# Design review of a minibinder against ribonuclease P protein

The target was the ribonuclease P protein component of *Leadbetterella byssophila*.

Target sequence: MPNSLPATERLKSLKLIQKLFNRNNPSVSAYPLRAVIYRESSSEEPQYPQILITVSKRNFKKAVDRNHIKRQIREAYRMSKIQFPGNVILAFIYLSKDLPQKGQIKHLMPILLNKIKSV

Starting binder sequence: MSVWDIVEAGFDAYYDVMDPAVDEEKKLVESGEYEEYEKLDEKSHDEAMKVMVEKVKELIKKYEEEQKKKNQ

All structures and outcomes here were predicted rather than measured, and real binding may differ.

## Tyrosine 15 to tryptophan

Binder Tyr15, in the first helix, hydrogen-bonded to the backbone of target Thr54 and Tyr94 and lay against Val55, Ser56, Ile93 and Leu95. Mutation to tryptophan was predicted to be a wash. The larger ring lost the Tyr94 bond but kept those packing partners and a bond to Thr54, which probably sufficed. The parent sequence stayed unchanged.

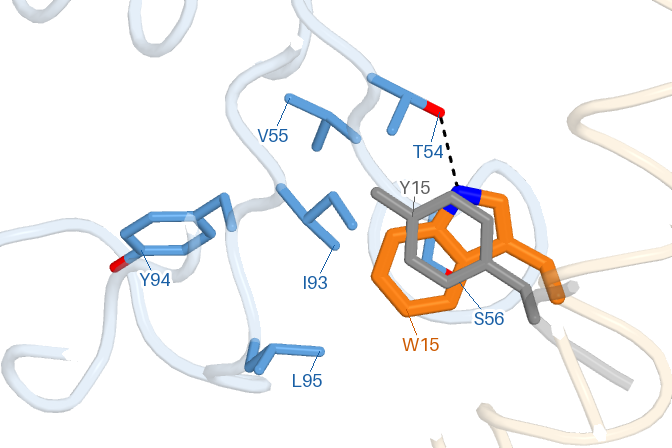
Tyrosine 15 (gray) to tryptophan (orange), with target residues including Thr54, Tyr94 and Leu95 in blue. Here and below, any dashes link polar atoms that lie close in one sampled model; the text follows the consensus of the predictions, so the two can differ.

## Aspartate 19 to asparagine

One turn along, binder Asp19 hydrogen-bonded to target Asn59 and met Lys97 through packing and a backbone hydrogen bond. The model suggested that asparagine left affinity higher, and this candidate became the parent sequence. Asn19 kept all but the backbone bond, while binder Asp16 settled against target Arg58. The amide may have suited Asn59 better, though the contacts gave no clear explanation.

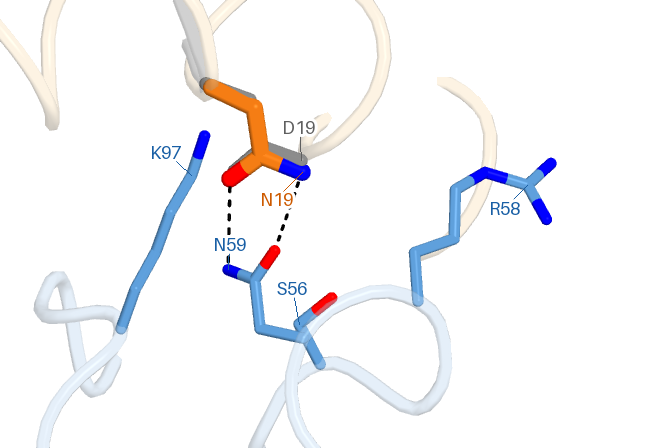
Aspartate 19 to asparagine, with target Arg58, Asn59 and Lys97.

## Methionine 18 to tryptophan

Binder Met18, in the first helix, rested on target Leu95. With tryptophan there, predicted binding was looser than the parent's. Trp18 still reached Leu95, but binder Val22 lost that contact and binder Asn19 left target Lys97, suggesting that the bulky ring displaced its neighbours.

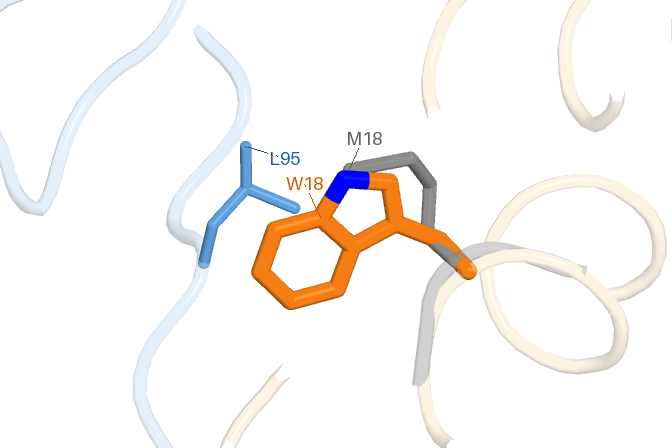
Methionine 18 to tryptophan, with target Leu95.

## Valine 7 to glutamine and aspartate 41 to phenylalanine

Binder Val7, in the first helix, touched target Ile17; binder Asp41, in the second, formed a salt bridge with target Arg34. Following both mutations, the candidate was expected to bind less tightly. Gln7 stayed on Ile17, and Phe41 traded the bridge for packing against target Arg34 and Leu95. Either the polar group on a hydrophobic patch or the loss of Arg34's polar partner could have been responsible.

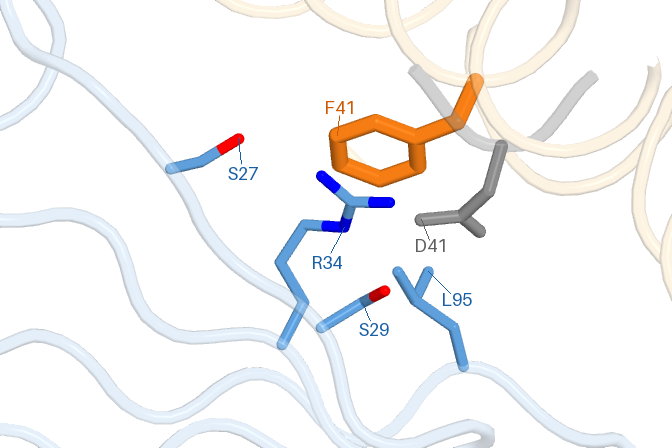
Aspartate 41 to phenylalanine, with target Ser29, Arg34 and Leu95.

## Tyrosine 15 to tryptophan and lysine 50 to arginine

Binder Tyr15 bonded to target Thr54 and Tyr94, while binder Lys50, in the second helix, lay along target Arg23. Predicted affinity for the double mutant fell far below the parent's. Arg50 kept its contact, but Trp15 made neither hydrogen bond, and binder His45 lost target Ser27. Those losses may explain the drop. Tryptophan had been tolerated only in a different parent, so arginine could not be blamed alone.

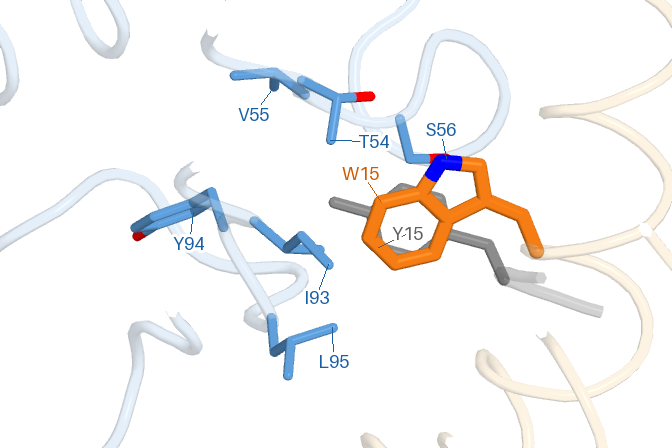
Tyrosine 15 to tryptophan, with target Thr54, Ser56, Ile93 and Leu95.

## Phenylalanine 11 to alanine

Binder Phe11, in the first helix, sat against target Phe21, Leu52 and Thr54. Cutting it to alanine made little predicted difference. Ala11 only grazed Thr54, and no new contact explained why the ring was dispensable.

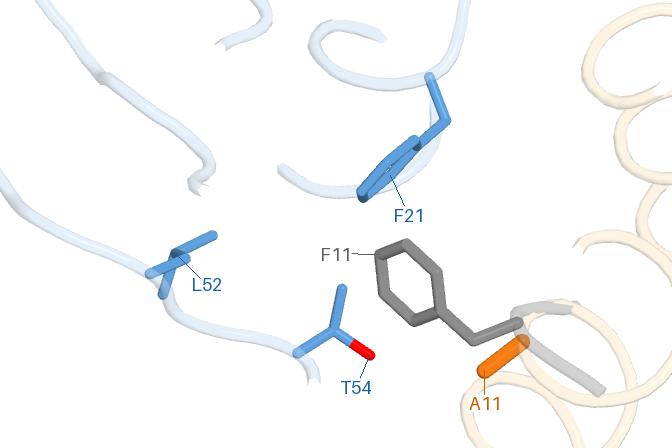
Phenylalanine 11 to alanine, with target Phe21, Leu52 and Thr54.

## Valine 3 to serine and valine 22 to phenylalanine

In the binder's first helix, Val3 touched target Arg10 and Leu14, and Val22 touched target Leu95, Ser96 and Lys97. The model suggested that these mutations left affinity much lower. Ser3 retained only Leu14. Phe22 kept its partners, but binder Tyr15 and Met18 both lost Leu95. Crowding by the ring, reduced hydrophobic contact at position 3, or both were plausible causes.

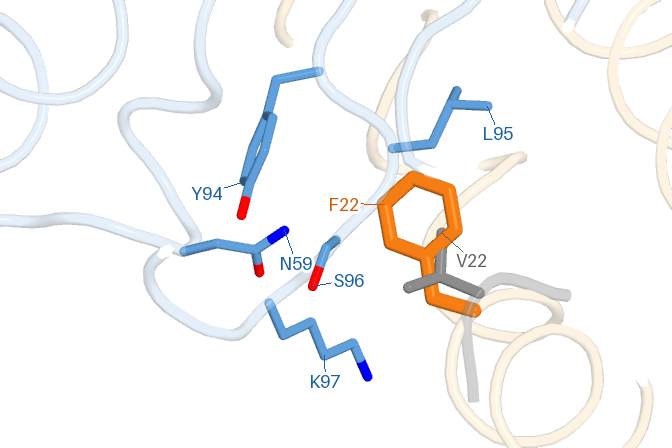
Valine 22 to phenylalanine, with target Leu95, Ser96 and Lys97.

## Asparagine 19 to valine

Binder Asn19 hydrogen-bonded to target Asn59 and leaned on Lys97. The valine candidate was computed to be a looser binder than the parent. Val19 scarcely reached either residue, and its inability to form a side-chain hydrogen bond probably accounted for the decline.

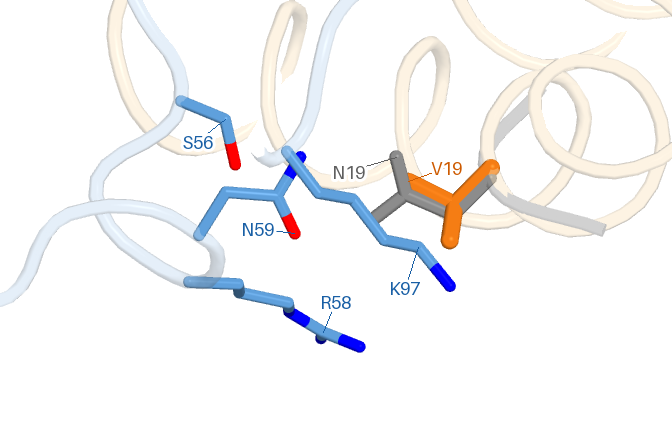
Asparagine 19 to valine, with target Asn59 and Lys97.

## Aspartate 12 to tryptophan and glutamate 42 to tyrosine

Binder Asp12, in the first helix, contacted target Arg58; binder Glu42, in the second, brushed target Arg34. With both replaced, the binder was expected to hold less tightly. The rings merely reproduced those contacts, while binder Phe11 and Tyr15 lost some packing. Added bulk, or removing two acids near target arginines, may have hurt.

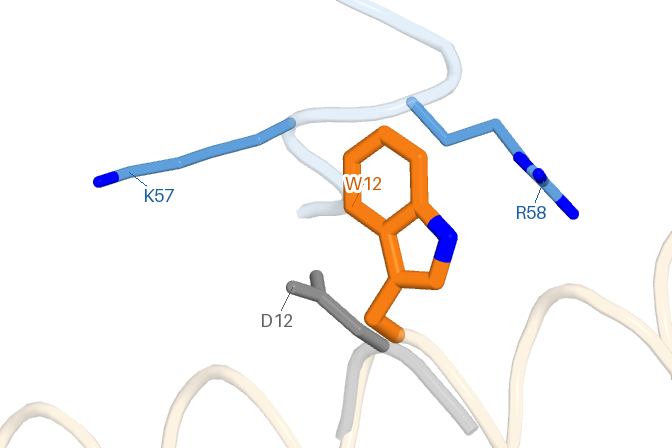
Aspartate 12 to tryptophan, with target Lys57 and Arg58.

## Valine 3 to leucine and tyrosine 15 to histidine

Binder Val3 touched target Arg10 and Leu14, and binder Tyr15 spanned the target strands carrying Thr54 and Tyr94. Predicted affinity improved with the two mutations, making this the new parent sequence. Leu3 lay across Ser13, Leu14 and Ile17 on a target helix. His15 hydrogen-bonded to target Thr54 and kept Val55 and Ser56, but gave up Ile93 through Leu95. Leucine's longer reach and histidine's compact polar ring could each have helped; neither was tested alone.

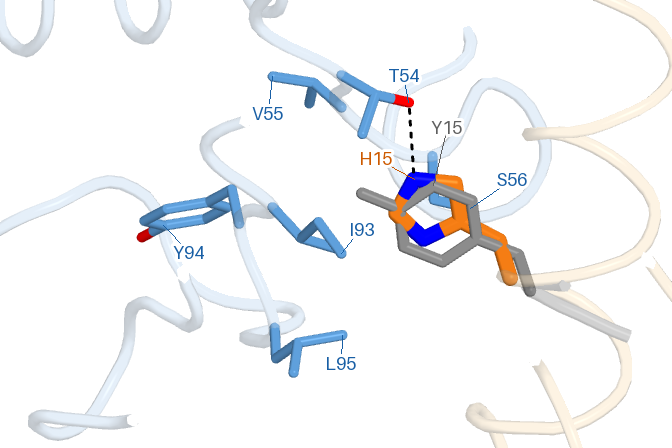
Tyrosine 15 to histidine, with target Thr54, Val55, Ser56 and Tyr94.

## Serine 2 to threonine and methionine 18 to alanine

Binder Ser2, in the opening loop, had no stable target contact, whereas binder Met18 rested on target Leu95. The pair was a probable wash in the prediction. Thr2 remained unengaged and Ala18 hardly reached Leu95, suggesting that methionine's packing contributed little.

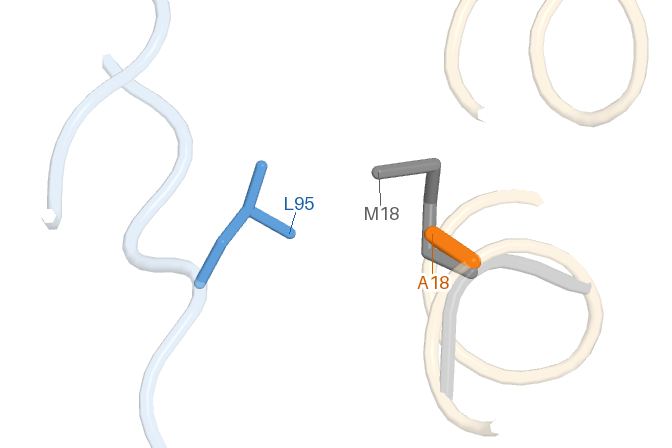
Methionine 18 to alanine, with target Leu95.

## Aspartate 41 to serine

Binder Asp41 formed a salt bridge with target Arg34. The model suggested that serine left affinity about where it was. Ser41 hydrogen-bonded to Arg34 through side chain and backbone, and binder Glu38 gained a bond to target Ser29, apparently compensating for the lost charge.

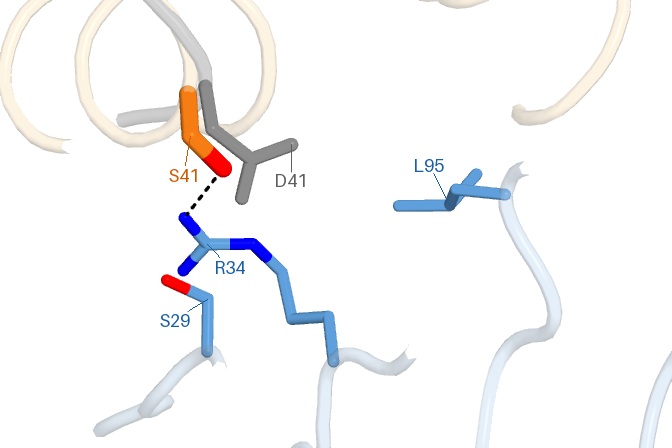
Aspartate 41 to serine, with target Ser29 and Arg34.

## Alanine 21 to tyrosine

Binder Ala21, in the first helix, made no lasting contact with the target. The tyrosine candidate was predicted to be on par with the parent. Tyr21 found no partner either, presumably lying too far from the target.

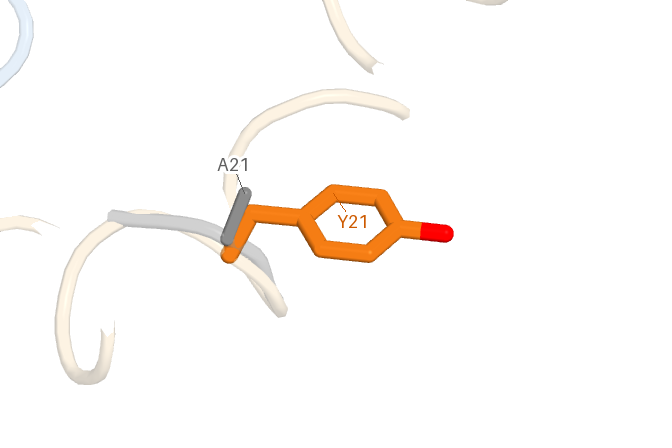
Alanine 21 to tyrosine, with no target residue near enough to draw.

## Leucine 3 to isoleucine and asparagine 19 to glutamate

Binder Leu3 covered target Ser13, Leu14 and Ile17, and binder Asn19 bonded to target Asn59. After both mutations, the candidate was expected to bind about as tightly as the parent. Those contacts all survived, which likely explained the tie. Glu19 also formed a salt bridge with target Lys97, without evident net benefit.

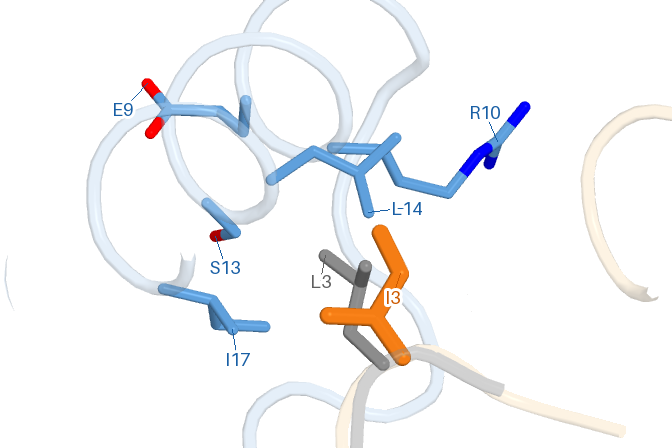
Leucine 3 to isoleucine, with target Ser13, Leu14 and Ile17.

## Tyrosine 63 to phenylalanine and glutamate 64 to glutamine

Binder Tyr63 and Glu64, late in the second helix, both touched target Leu14. Predicted affinity was retained after these mutations. Both replacements still met Leu14, so that packing seemed to need neither hydroxyl nor charge.

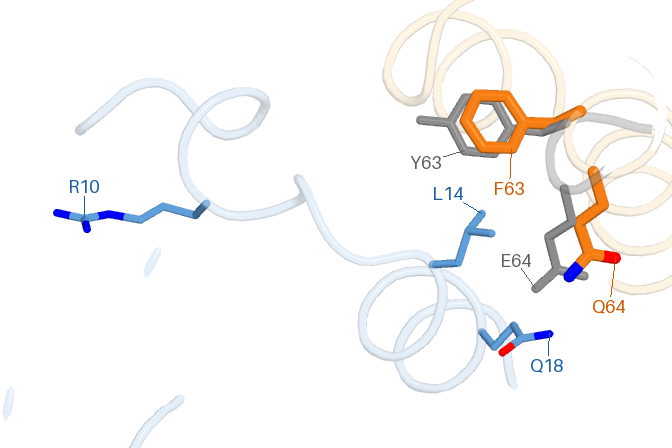
Tyrosine 63 to phenylalanine and glutamate 64 to glutamine, with target Arg10, Leu14 and Gln18.

## Glutamate 8 to aspartate

Binder Glu8, in the first helix, made a salt bridge with target Lys57. Shortening it to aspartate had little predicted effect, probably because Asp8 still formed the bridge.

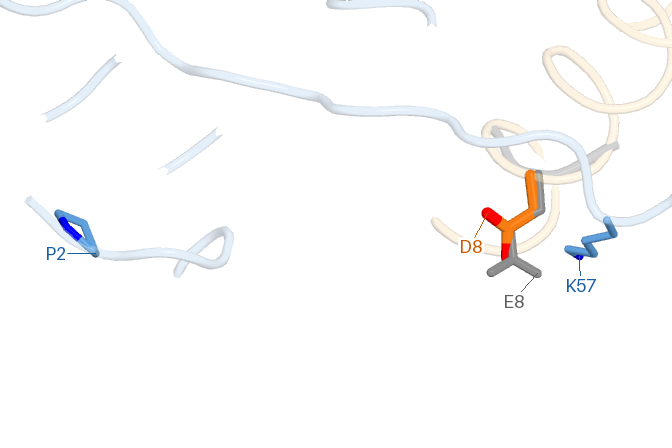
Glutamate 8 to aspartate, with target Pro2 and Lys57.

## Aspartate 12 to asparagine

In this parent, binder Asp12 only skimmed target Lys57. The model suggested that asparagine left affinity essentially unchanged. Asn12 had no consistent contact, but there had apparently been little to lose.

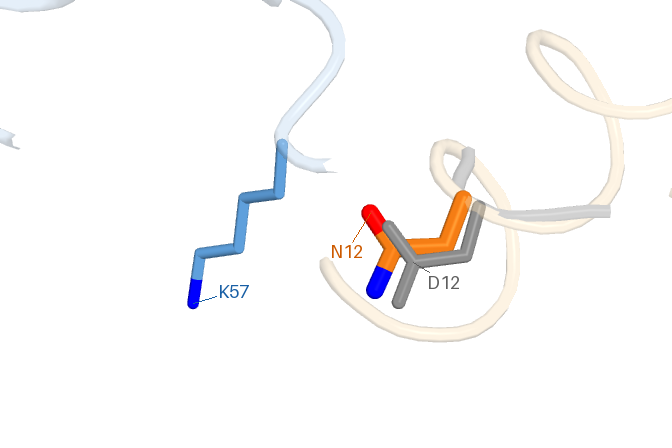
Aspartate 12 to asparagine, with target Lys57.

## Glutamine 67 to isoleucine

Binder Gln67, near the end of the second helix, did not reliably touch the target. With isoleucine, computed binding was level with the parent's, presumably because Ile67 also stayed outside the interface.

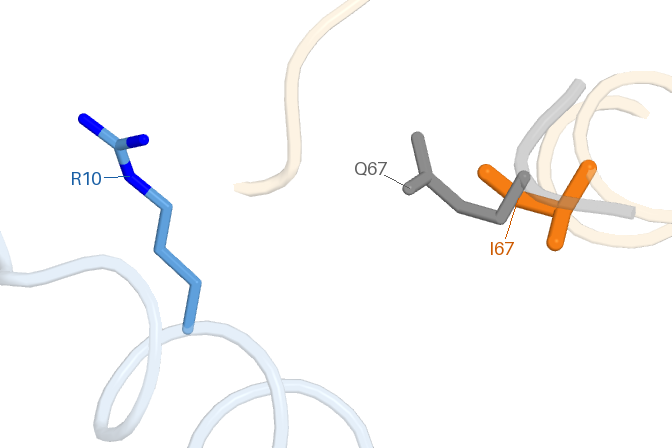
Glutamine 67 to isoleucine, with target Arg10.

## The final design and what the predictions favored

The best design carried valine 3 to leucine, tyrosine 15 to histidine and aspartate 19 to asparagine. It was predicted to bind far better than the starting sequence, with a confidently modelled interface.

Final binder sequence: MSLWDIVEAGFDAYHDVMNPAVDEEKKLVESGEYEEYEKLDEKSHDEAMKVMVEKVKELIKKYEEEQKKKNQ

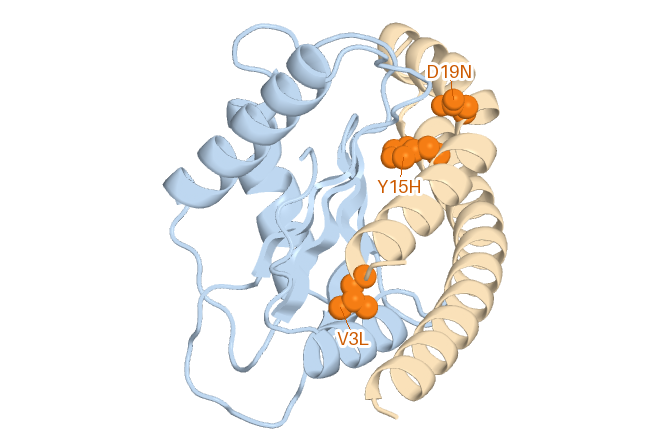
The final complex, with the target pale blue, the binder pale orange and the mutated side chains as orange spheres.

Along the binder's first helix, the predictions favored leucine or isoleucine at position 3 against target Leu14 and Ile17, together with histidine at 15 bonding to target Thr54. Position 19 did best with a hydrogen-bonding partner for target Asn59: asparagine beat aspartate and valine, and glutamate matched it alongside binder Ile3. Either acid at position 8 paired with target Lys57. On the second helix, aspartate or serine at 41 supplied a polar partner for target Arg34.

Other final contacts were never tested by mutation. Binder Asp16, Asp23 and Glu38 paired with target Arg58, Lys97 and Lys115, respectively. Binder Tyr37 engaged target Tyr31, binder His45 bonded to target Ser27, and binder Met52 and Val56 covered target Phe21.

The predictions disfavored tryptophan at binder position 18, beside target Leu95. Aromatic mutations at 12, 22, 41 and 42, polar ones at 3 and 7, and Trp15 with Arg50 also accompanied weaker predicted binding, though only in pairs that left the blame unresolved. Alanine was tolerated at 11 and 18. Overall, the predictions favored moderately sized side chains that preserved polar partnerships over added bulk.